Replacements in a minibinder against a LytTr domain protein

The target is a LytTr DNA-binding domain-containing protein from Spirosoma endophyticum: MRKLKLSPKKLTAHQQAALVRLSSLDNYSYLHMNDGKAHLFPATLAQYESQLPTFIRIHRRHLINLDYVQEAVKTNSRQAHVTMLSGEKLPIAKRRITDVIPQLNLALSSRCWQTRQD

The starting binder has 69 residues: MSEMERRFVKIFRGFSLEELERMLERVADIILEVADSGLSKKDRKAMFDFLFAMYEALVEVIEEKEAQQ

Backbone model:
């Protein structure tokens, strides 16, 4: 099987599922994969955002996959963050908190039902 | 396709699929090293233009050879 071959316009569904988050470097984007490896490509987060319907833009520098979010914490009206399943904490931009927190809470509440036993 | 990318494609057609796959991994690693290097934004951009042309050409030739079996 071939190693990872990525481009902004050629991500397969399998590759999208393995993509944990993207972060920005100038006009380039880091793609952070679930195996801990990162890749850099010459496309912006905005360009990726339009292609990745399960991803949420939480900050000008961060686009995250909802499937890898552990929790979202709103400290107050101006401060919030996301904890990824890895334990990594990422800031939610102040102006995005009102929009992002409900989306994250909805996504998180839909994930936790299938294994509850009593 | 850029002229630099086109020239790389011609060169890379002379290599085996296994060699090209190793080269793609090495180029990807070098791109990350340049990203973390401390170079100025201008110097990084010059290196990225070169490295991404190589990367795209490697991908193209790899796909070409895979289609040929």

All structures and binding changes here are computed predictions, not measurements.

1. Should I prioritize F48L+I62W when choosing binders to make? In the binder's third helix, F48 rests against target Y28 and L40, while I62 has no lasting contact. Result: No, predicted binding falls far below that of the start, which remains the running best. L48 keeps both partners and W62 reaches target K5. Leucine may cover the patch less well than a ring, but either replacement could be responsible.

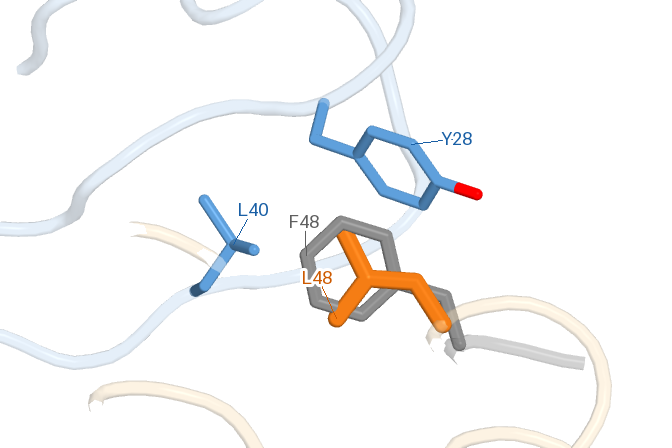
F48L beside target Y28 and L40, with the old side chain gray, the new one orange and target residues blue. Only one of the repeated predictions is pictured each time, with dashes for its possible hydrogen bonds; the discussion ignores those that don't recur across predictions.

2. Would A35N+V59Q disrupt binding? Binder A35, in the second helix, lies against target Y30, and V59, in the third, makes no consistent contact. Result: Yes, predicted binding is severely disrupted. The design finds no reliable placement on the target. Both replacements put polar amides at nonpolar positions, which may disturb packing.

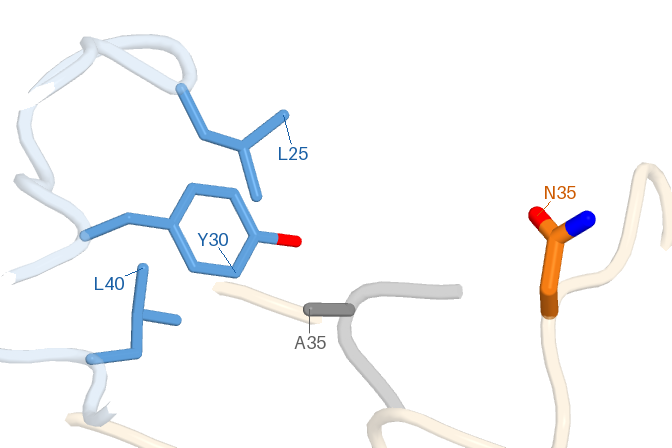
A35N overlaid on the earlier pose, near target L25, Y30 and L40.

3. How does R44F+F48Y affect binding strength? Binder R44, in the third helix, forms a salt bridge with target D26, and F48 contacts target Y28 and L40. Result: Predicted binding strength increases, and this design becomes the running best. F44 gives up the salt bridge and lies against target Y28. Y48 keeps the old contacts, adds target P42 and hydrogen-bonds to the target's L40 backbone. Binder E25 now pairs with target K37 and binder F52 reaches target P8, while binder A35 and D36 loosen from target Y30. Broader aromatic packing and the new hydrogen bond plausibly help, though neither replacement can be credited alone.

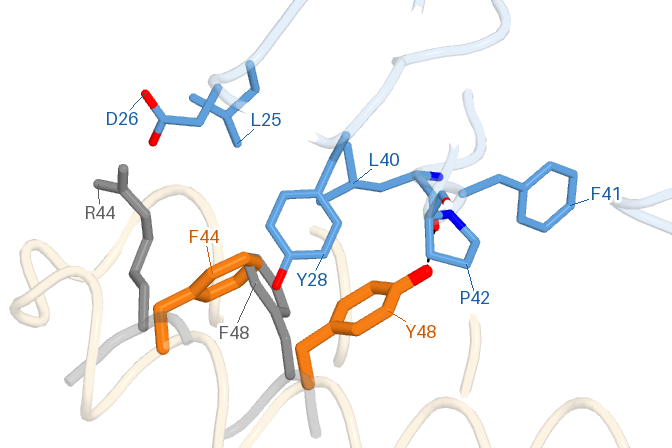
R44F+F48Y among target D26, Y28, L40 and P42.

4. What is the binding verdict on Y48E? Binder Y48 contacts target Y28, L40 and P42 and hydrogen-bonds to the L40 backbone. Result: Unfavorable, with much weaker predicted binding. No convincing complex forms. Glutamate removes the ring and brings charge to a largely nonpolar patch, where shedding its water would probably be costly.

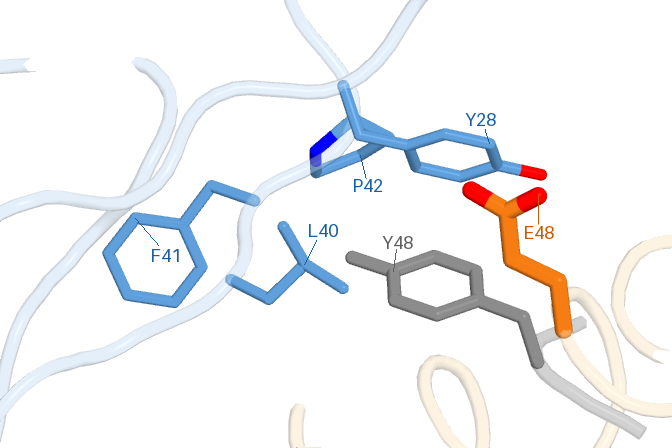
Y48E overlaid on the earlier pose, near target Y28, L40 and P42.

5. Assume E25F+K41N were introduced. Is binding predicted to drop? Binder E25, in the second helix, touches target K3 and forms a salt bridge with K37, while binder K41, in the third, pairs with target D26. Result: Yes, it is predicted to drop sharply. The binder's position becomes uncertain. Neither neutral side chain can form a salt bridge, a likely cause, though their shares are unknown.

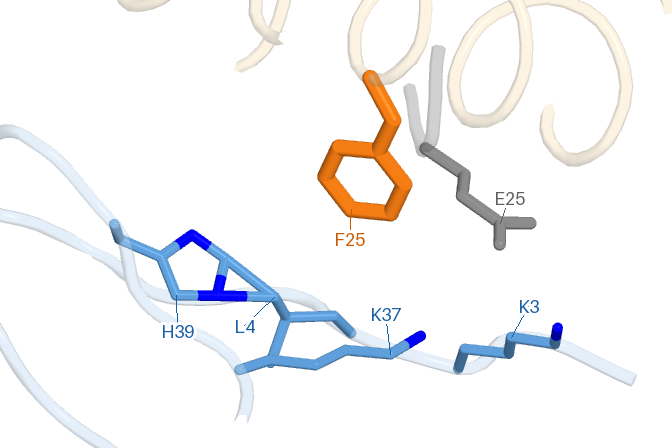
E25F overlaid on the earlier pose, near target K3, K37 and H39.

6. Should I prioritize D36F? Binder D36, in the second helix, only grazes target Y30. Result: No, predicted binding falls steeply. The model cannot dock this design with confidence. Losing so faint a contact hardly explains that, so the ring may crowd the site or the lost charge may matter.

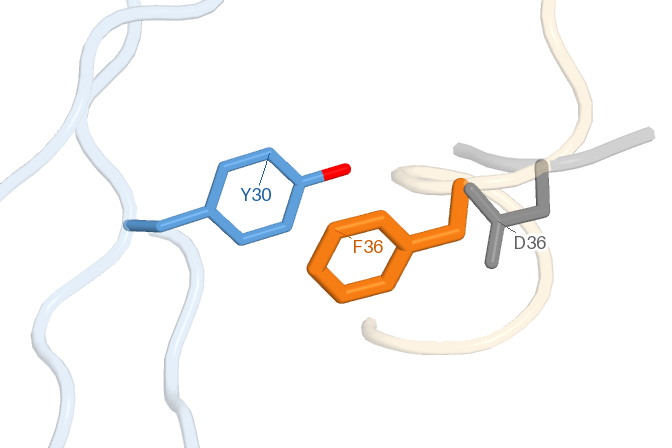
D36F overlaid on the earlier pose, beside target Y30.

7. Would A28N+Y55L disrupt binding? Binder A28, in the second helix, brushes target H39. Binder Y55, in the third, rests on target F41 and hydrogen-bonds to the target's L6 backbone. Result: Yes, a major disruption is predicted. No dependable arrangement emerges. Leucine lacks both ring and hydroxyl, and asparagine may fit poorly in alanine's space, so either could contribute.

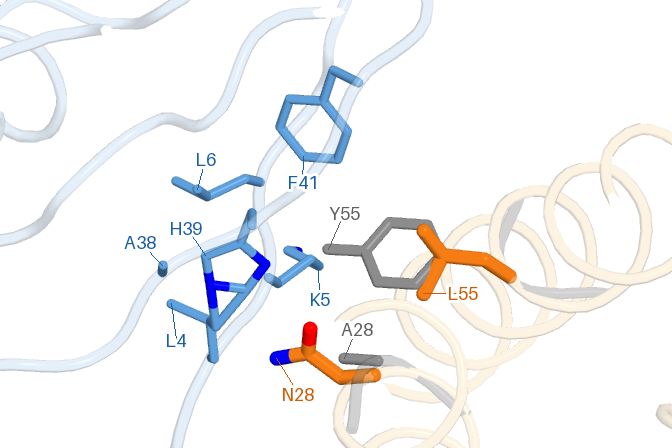
A28N+Y55L overlaid on the earlier pose, near target L6, H39 and F41.

8. What impact does D36W have on binding strength? Binder D36 makes only marginal contact with target Y30. Result: Predicted binding strength decreases greatly, and the binding mode is unresolved. As with phenylalanine, a large neutral ring seems ill suited here, although the contacts do not show why.

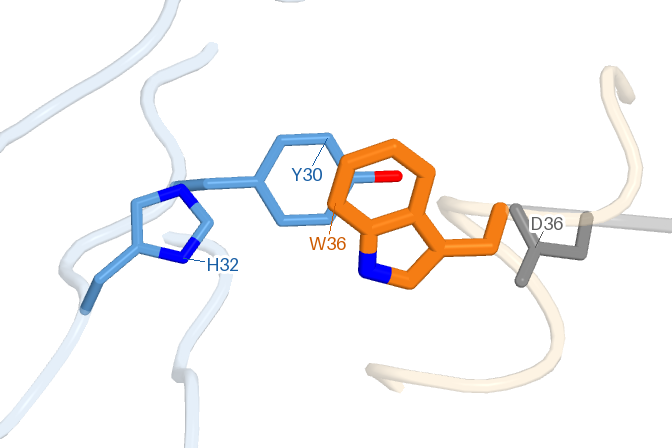
D36W overlaid on the earlier pose, near target Y30 and H32.

9. What is the binding verdict on E25D? Binder E25 lies against target K3 and pairs with target K37. Result: Unfavorable, as modelled binding is far weaker. D25 only skims target M1, R2 and K3, and the salt bridge is gone. Aspartate keeps the charge but is one carbon shorter, which suggests that reach matters.

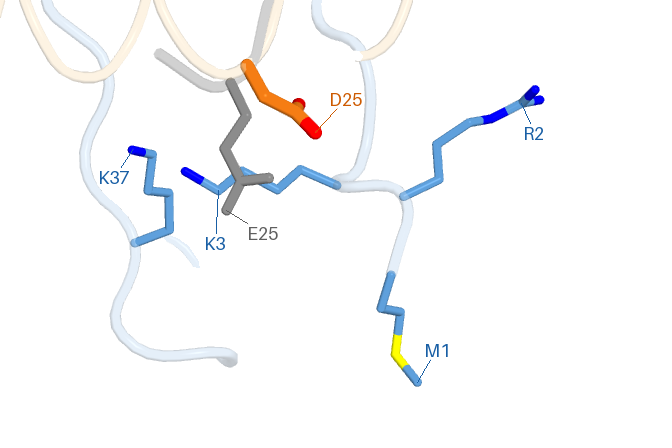
E25D near target M1, R2, K3 and K37.

10. Assume E21S+L32V were introduced. Is binding predicted to drop? In the binder's second helix, E21 touches target R2, and L32 nestles against target Y30, A38 and H39. Result: Yes, a large drop is predicted, with no trustworthy complex. Serine removes a negative charge near arginine, while valine is shorter than leucine and less suited to helices. Either might do the damage.

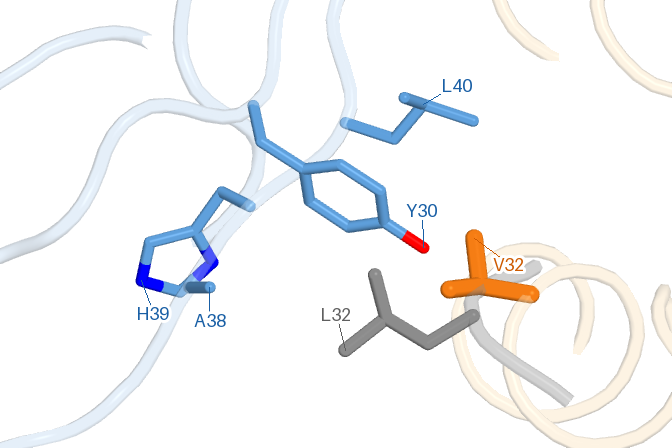
L32V near target Y30, A38, H39 and L40.

11. Should I prioritize L24R+L32W? Binder L24, in the second helix, leans on target K5, and L32 contacts target Y30, A38 and H39. Result: No, expected binding falls a long way. The design has no well-defined position on the target. Arginine could repel K5, and tryptophan could overfill leucine's space, but the two effects cannot be separated.

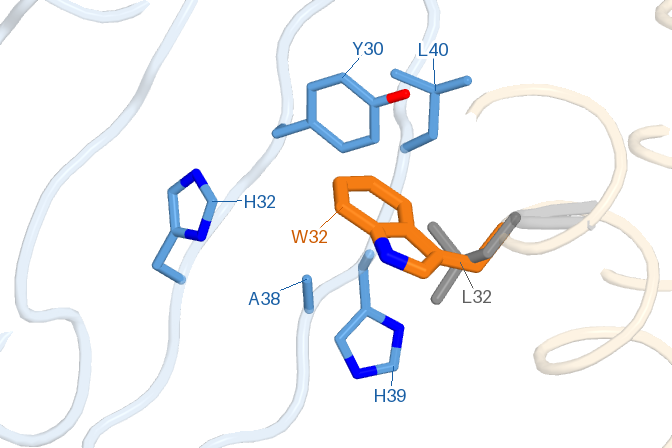
L32W overlaid on the earlier pose, near target Y30, A38 and H39.

12. Would A35R+F52H disrupt binding? Binder A35 lightly touches target L25, Y30 and L40. Binder F52, in the third helix, sits against target P8, F41 and P42. Result: Yes, binding is predicted to suffer badly. The docking is unreliable. Arginine adds bulk and charge, and histidine is smaller and more polar than phenylalanine, so both may suit these nonpolar surroundings poorly.

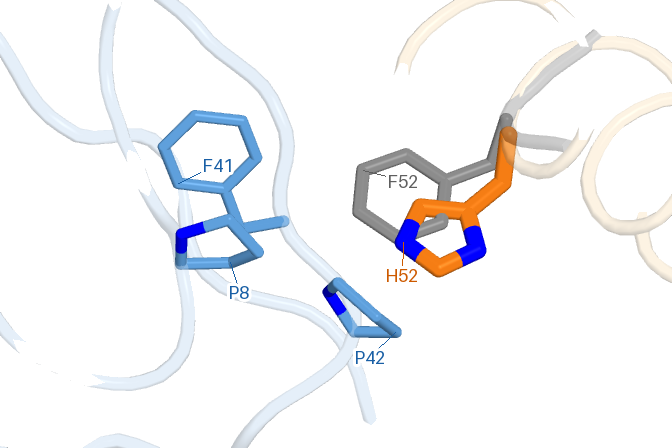
F52H overlaid on the earlier pose, near target P8, F41 and P42.

13. How does E21D affect binding strength? Binder E21 rests against target R2. Result: Predicted binding strength is essentially unaffected, and the running best stays as it is. D21 holds no lasting contact with the target, so direct packing on R2 appears dispensable, at least while the negative charge remains.

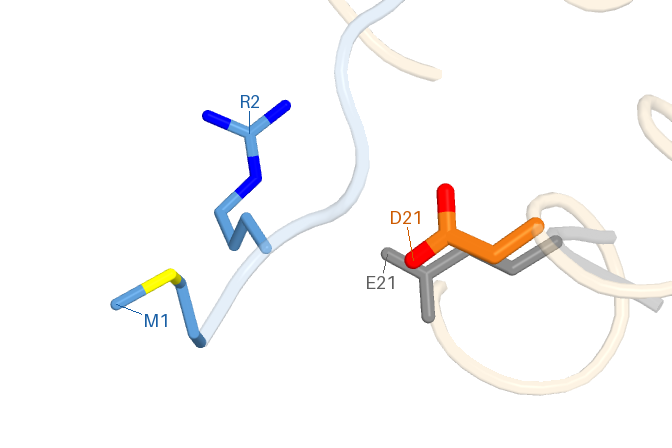
E21D near target M1 and R2.

14. What is the binding verdict on Y55G? Binder Y55 contacts target F41 and hydrogen-bonds to the target's L6 backbone. Result: Unfavorable, with far weaker computed binding and no settled placement. Glycine removes the whole side chain and can destabilize a helix. Together with the earlier design containing Y55L, this suggests that tyrosine's ring or hydroxyl is important.

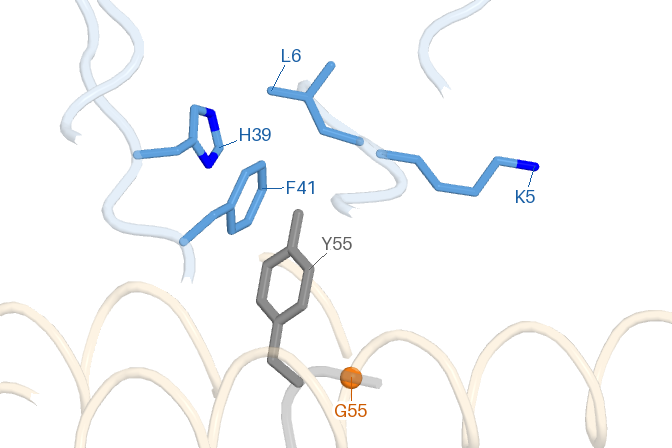
Y55G overlaid on the earlier pose, near target L6, H39 and F41.

15. Assume E66D were introduced. Is binding predicted to drop? Binder E66, near the end of the third helix, forms salt bridges with target R2 and K5. Result: Yes, it is predicted to drop heavily. The model is no longer sure where the binder sits. As at binder position 25, the shorter acid may fail to reach its partners.

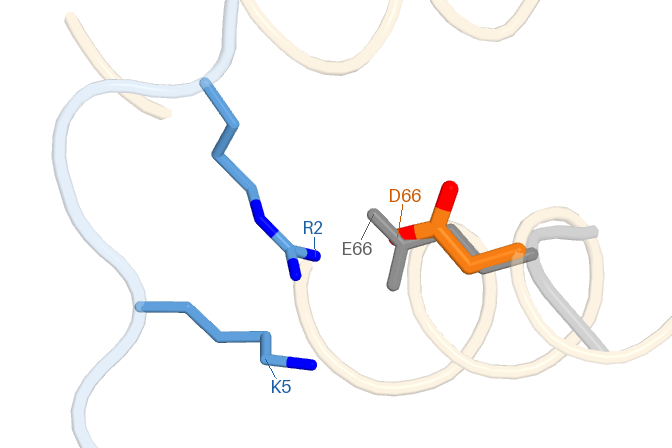
E66D overlaid on the earlier pose, near target R2 and K5.

16. Should I prioritize E21I+I31L? Binder E21 touches target R2, and binder I31, in the second helix, lies against target L40. Result: No, predicted binding falls markedly, and no credible complex appears. Isoleucine removes the charge at position 21, and leucine changes the branching at 31. Either the lost attraction or the altered fit could be the cause.

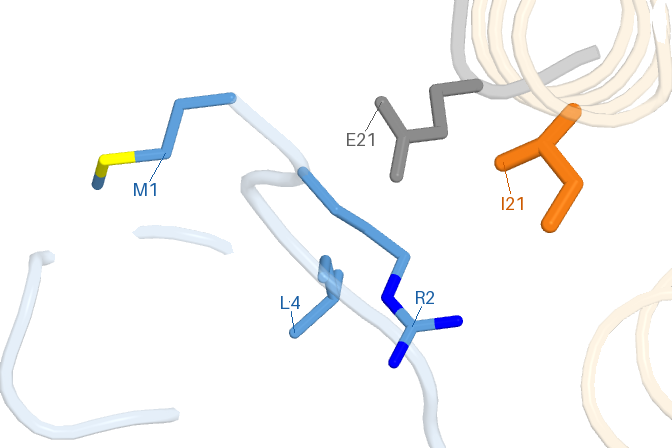
E21I overlaid on the earlier pose, near target M1, R2 and L4.

17. Would E25L+Y48R disrupt binding? Binder E25 touches target K3 and pairs with K37. Binder Y48 covers target Y28, L40 and P42, with a hydrogen bond to the L40 backbone. Result: Yes, predicted binding is greatly disrupted. The binder cannot be placed reliably. It loses an acid and a ring at positions already sensitive to single replacements, so both changes probably count.

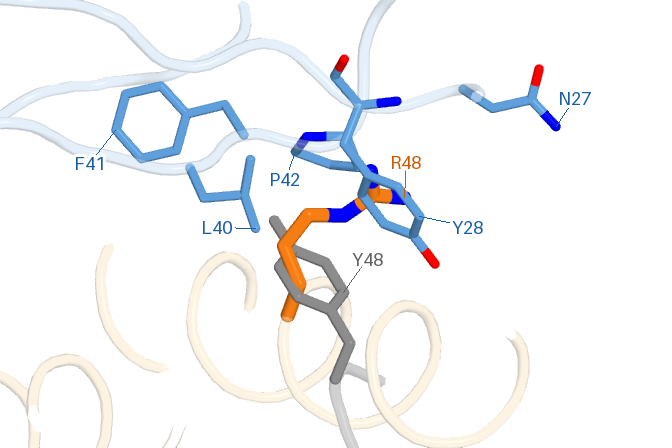
Y48R overlaid on the earlier pose, near target Y28, L40 and P42.

18. What impact does E21S alone have on binding strength? Binder E21 contacts target R2. Result: Predicted binding strength decreases sharply, leaving the docking uncertain. Aspartate is tolerated here without a lasting contact, whereas the designs with serine or isoleucine fare badly, which points to a need for negative charge. The earlier loss with E21S+L32V therefore says little about L32V.

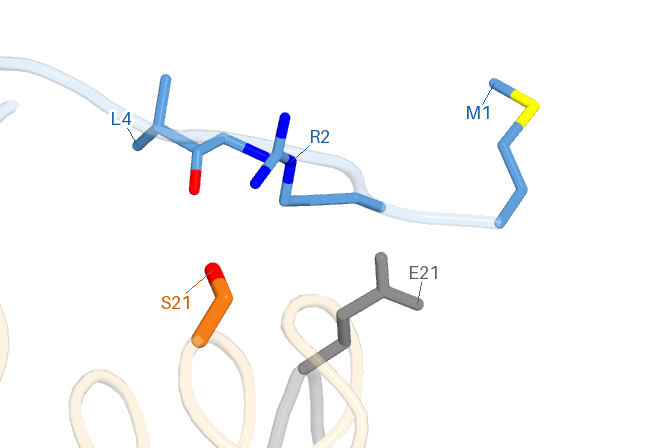
E21S overlaid on the earlier pose, near target M1, R2 and L4.

19. What is the binding verdict on E56M? Binder E56, in the third helix, just brushes target P8. Result: Favorable, with stronger predicted binding, and this design becomes the running best. M56 settles against P8. A flexible, nonpolar side chain probably suits the proline ring better than a charged carboxylate does.

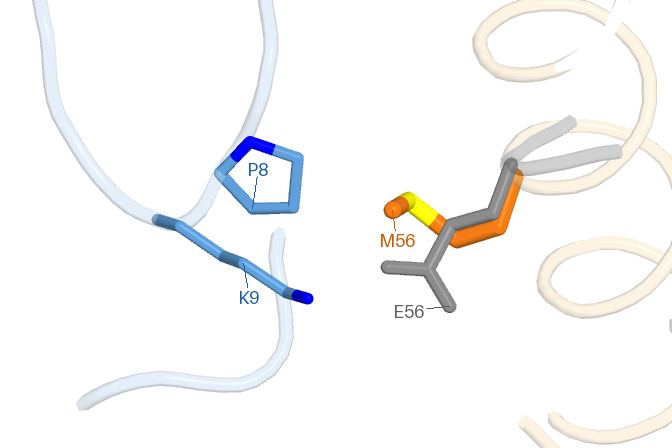
E56M beside target P8 and K9.

The best design overall carries R44F+F48Y+E56M. It has a confidently modelled interface and is predicted to bind far better than the start: MSEMERRFVKIFRGFSLEELERMLERVADIILEVADSGLSKKDFKAMYDFLFAMYMALVEVIEEKEAQQ

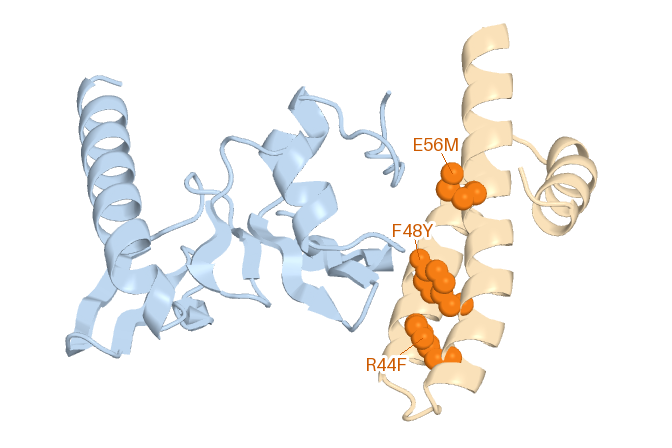
The final complex, with the target pale blue, the binder pale orange and side chains that differ from the start as orange spheres.

The predictions favor aromatic and nonpolar cover for the target's Y28, L40, F41, P42 and P8, supplied by binder F44, Y48, F52, Y55 and M56. Tyrosine at 48 and 55 also hydrogen-bonds to the target backbone. Binder I31 meets target L40, and binder L32 meets target Y30, A38 and H39, although neither position is tested alone.

Around that core, the predictions favor complementary charges: glutamate at binder 25 for target K37, glutamate at 66 for target K5, and either acid at 21 near target R2. The modelled complex also pairs binder K41 with target D26 and sets binder L24, V59 and I62 against target K5.

The predictions argue against shortening the glutamates at binder 25 and 66, removing the charge at 21, putting charge at 48, stripping the side chain from 55, and placing large aromatic rings at 36.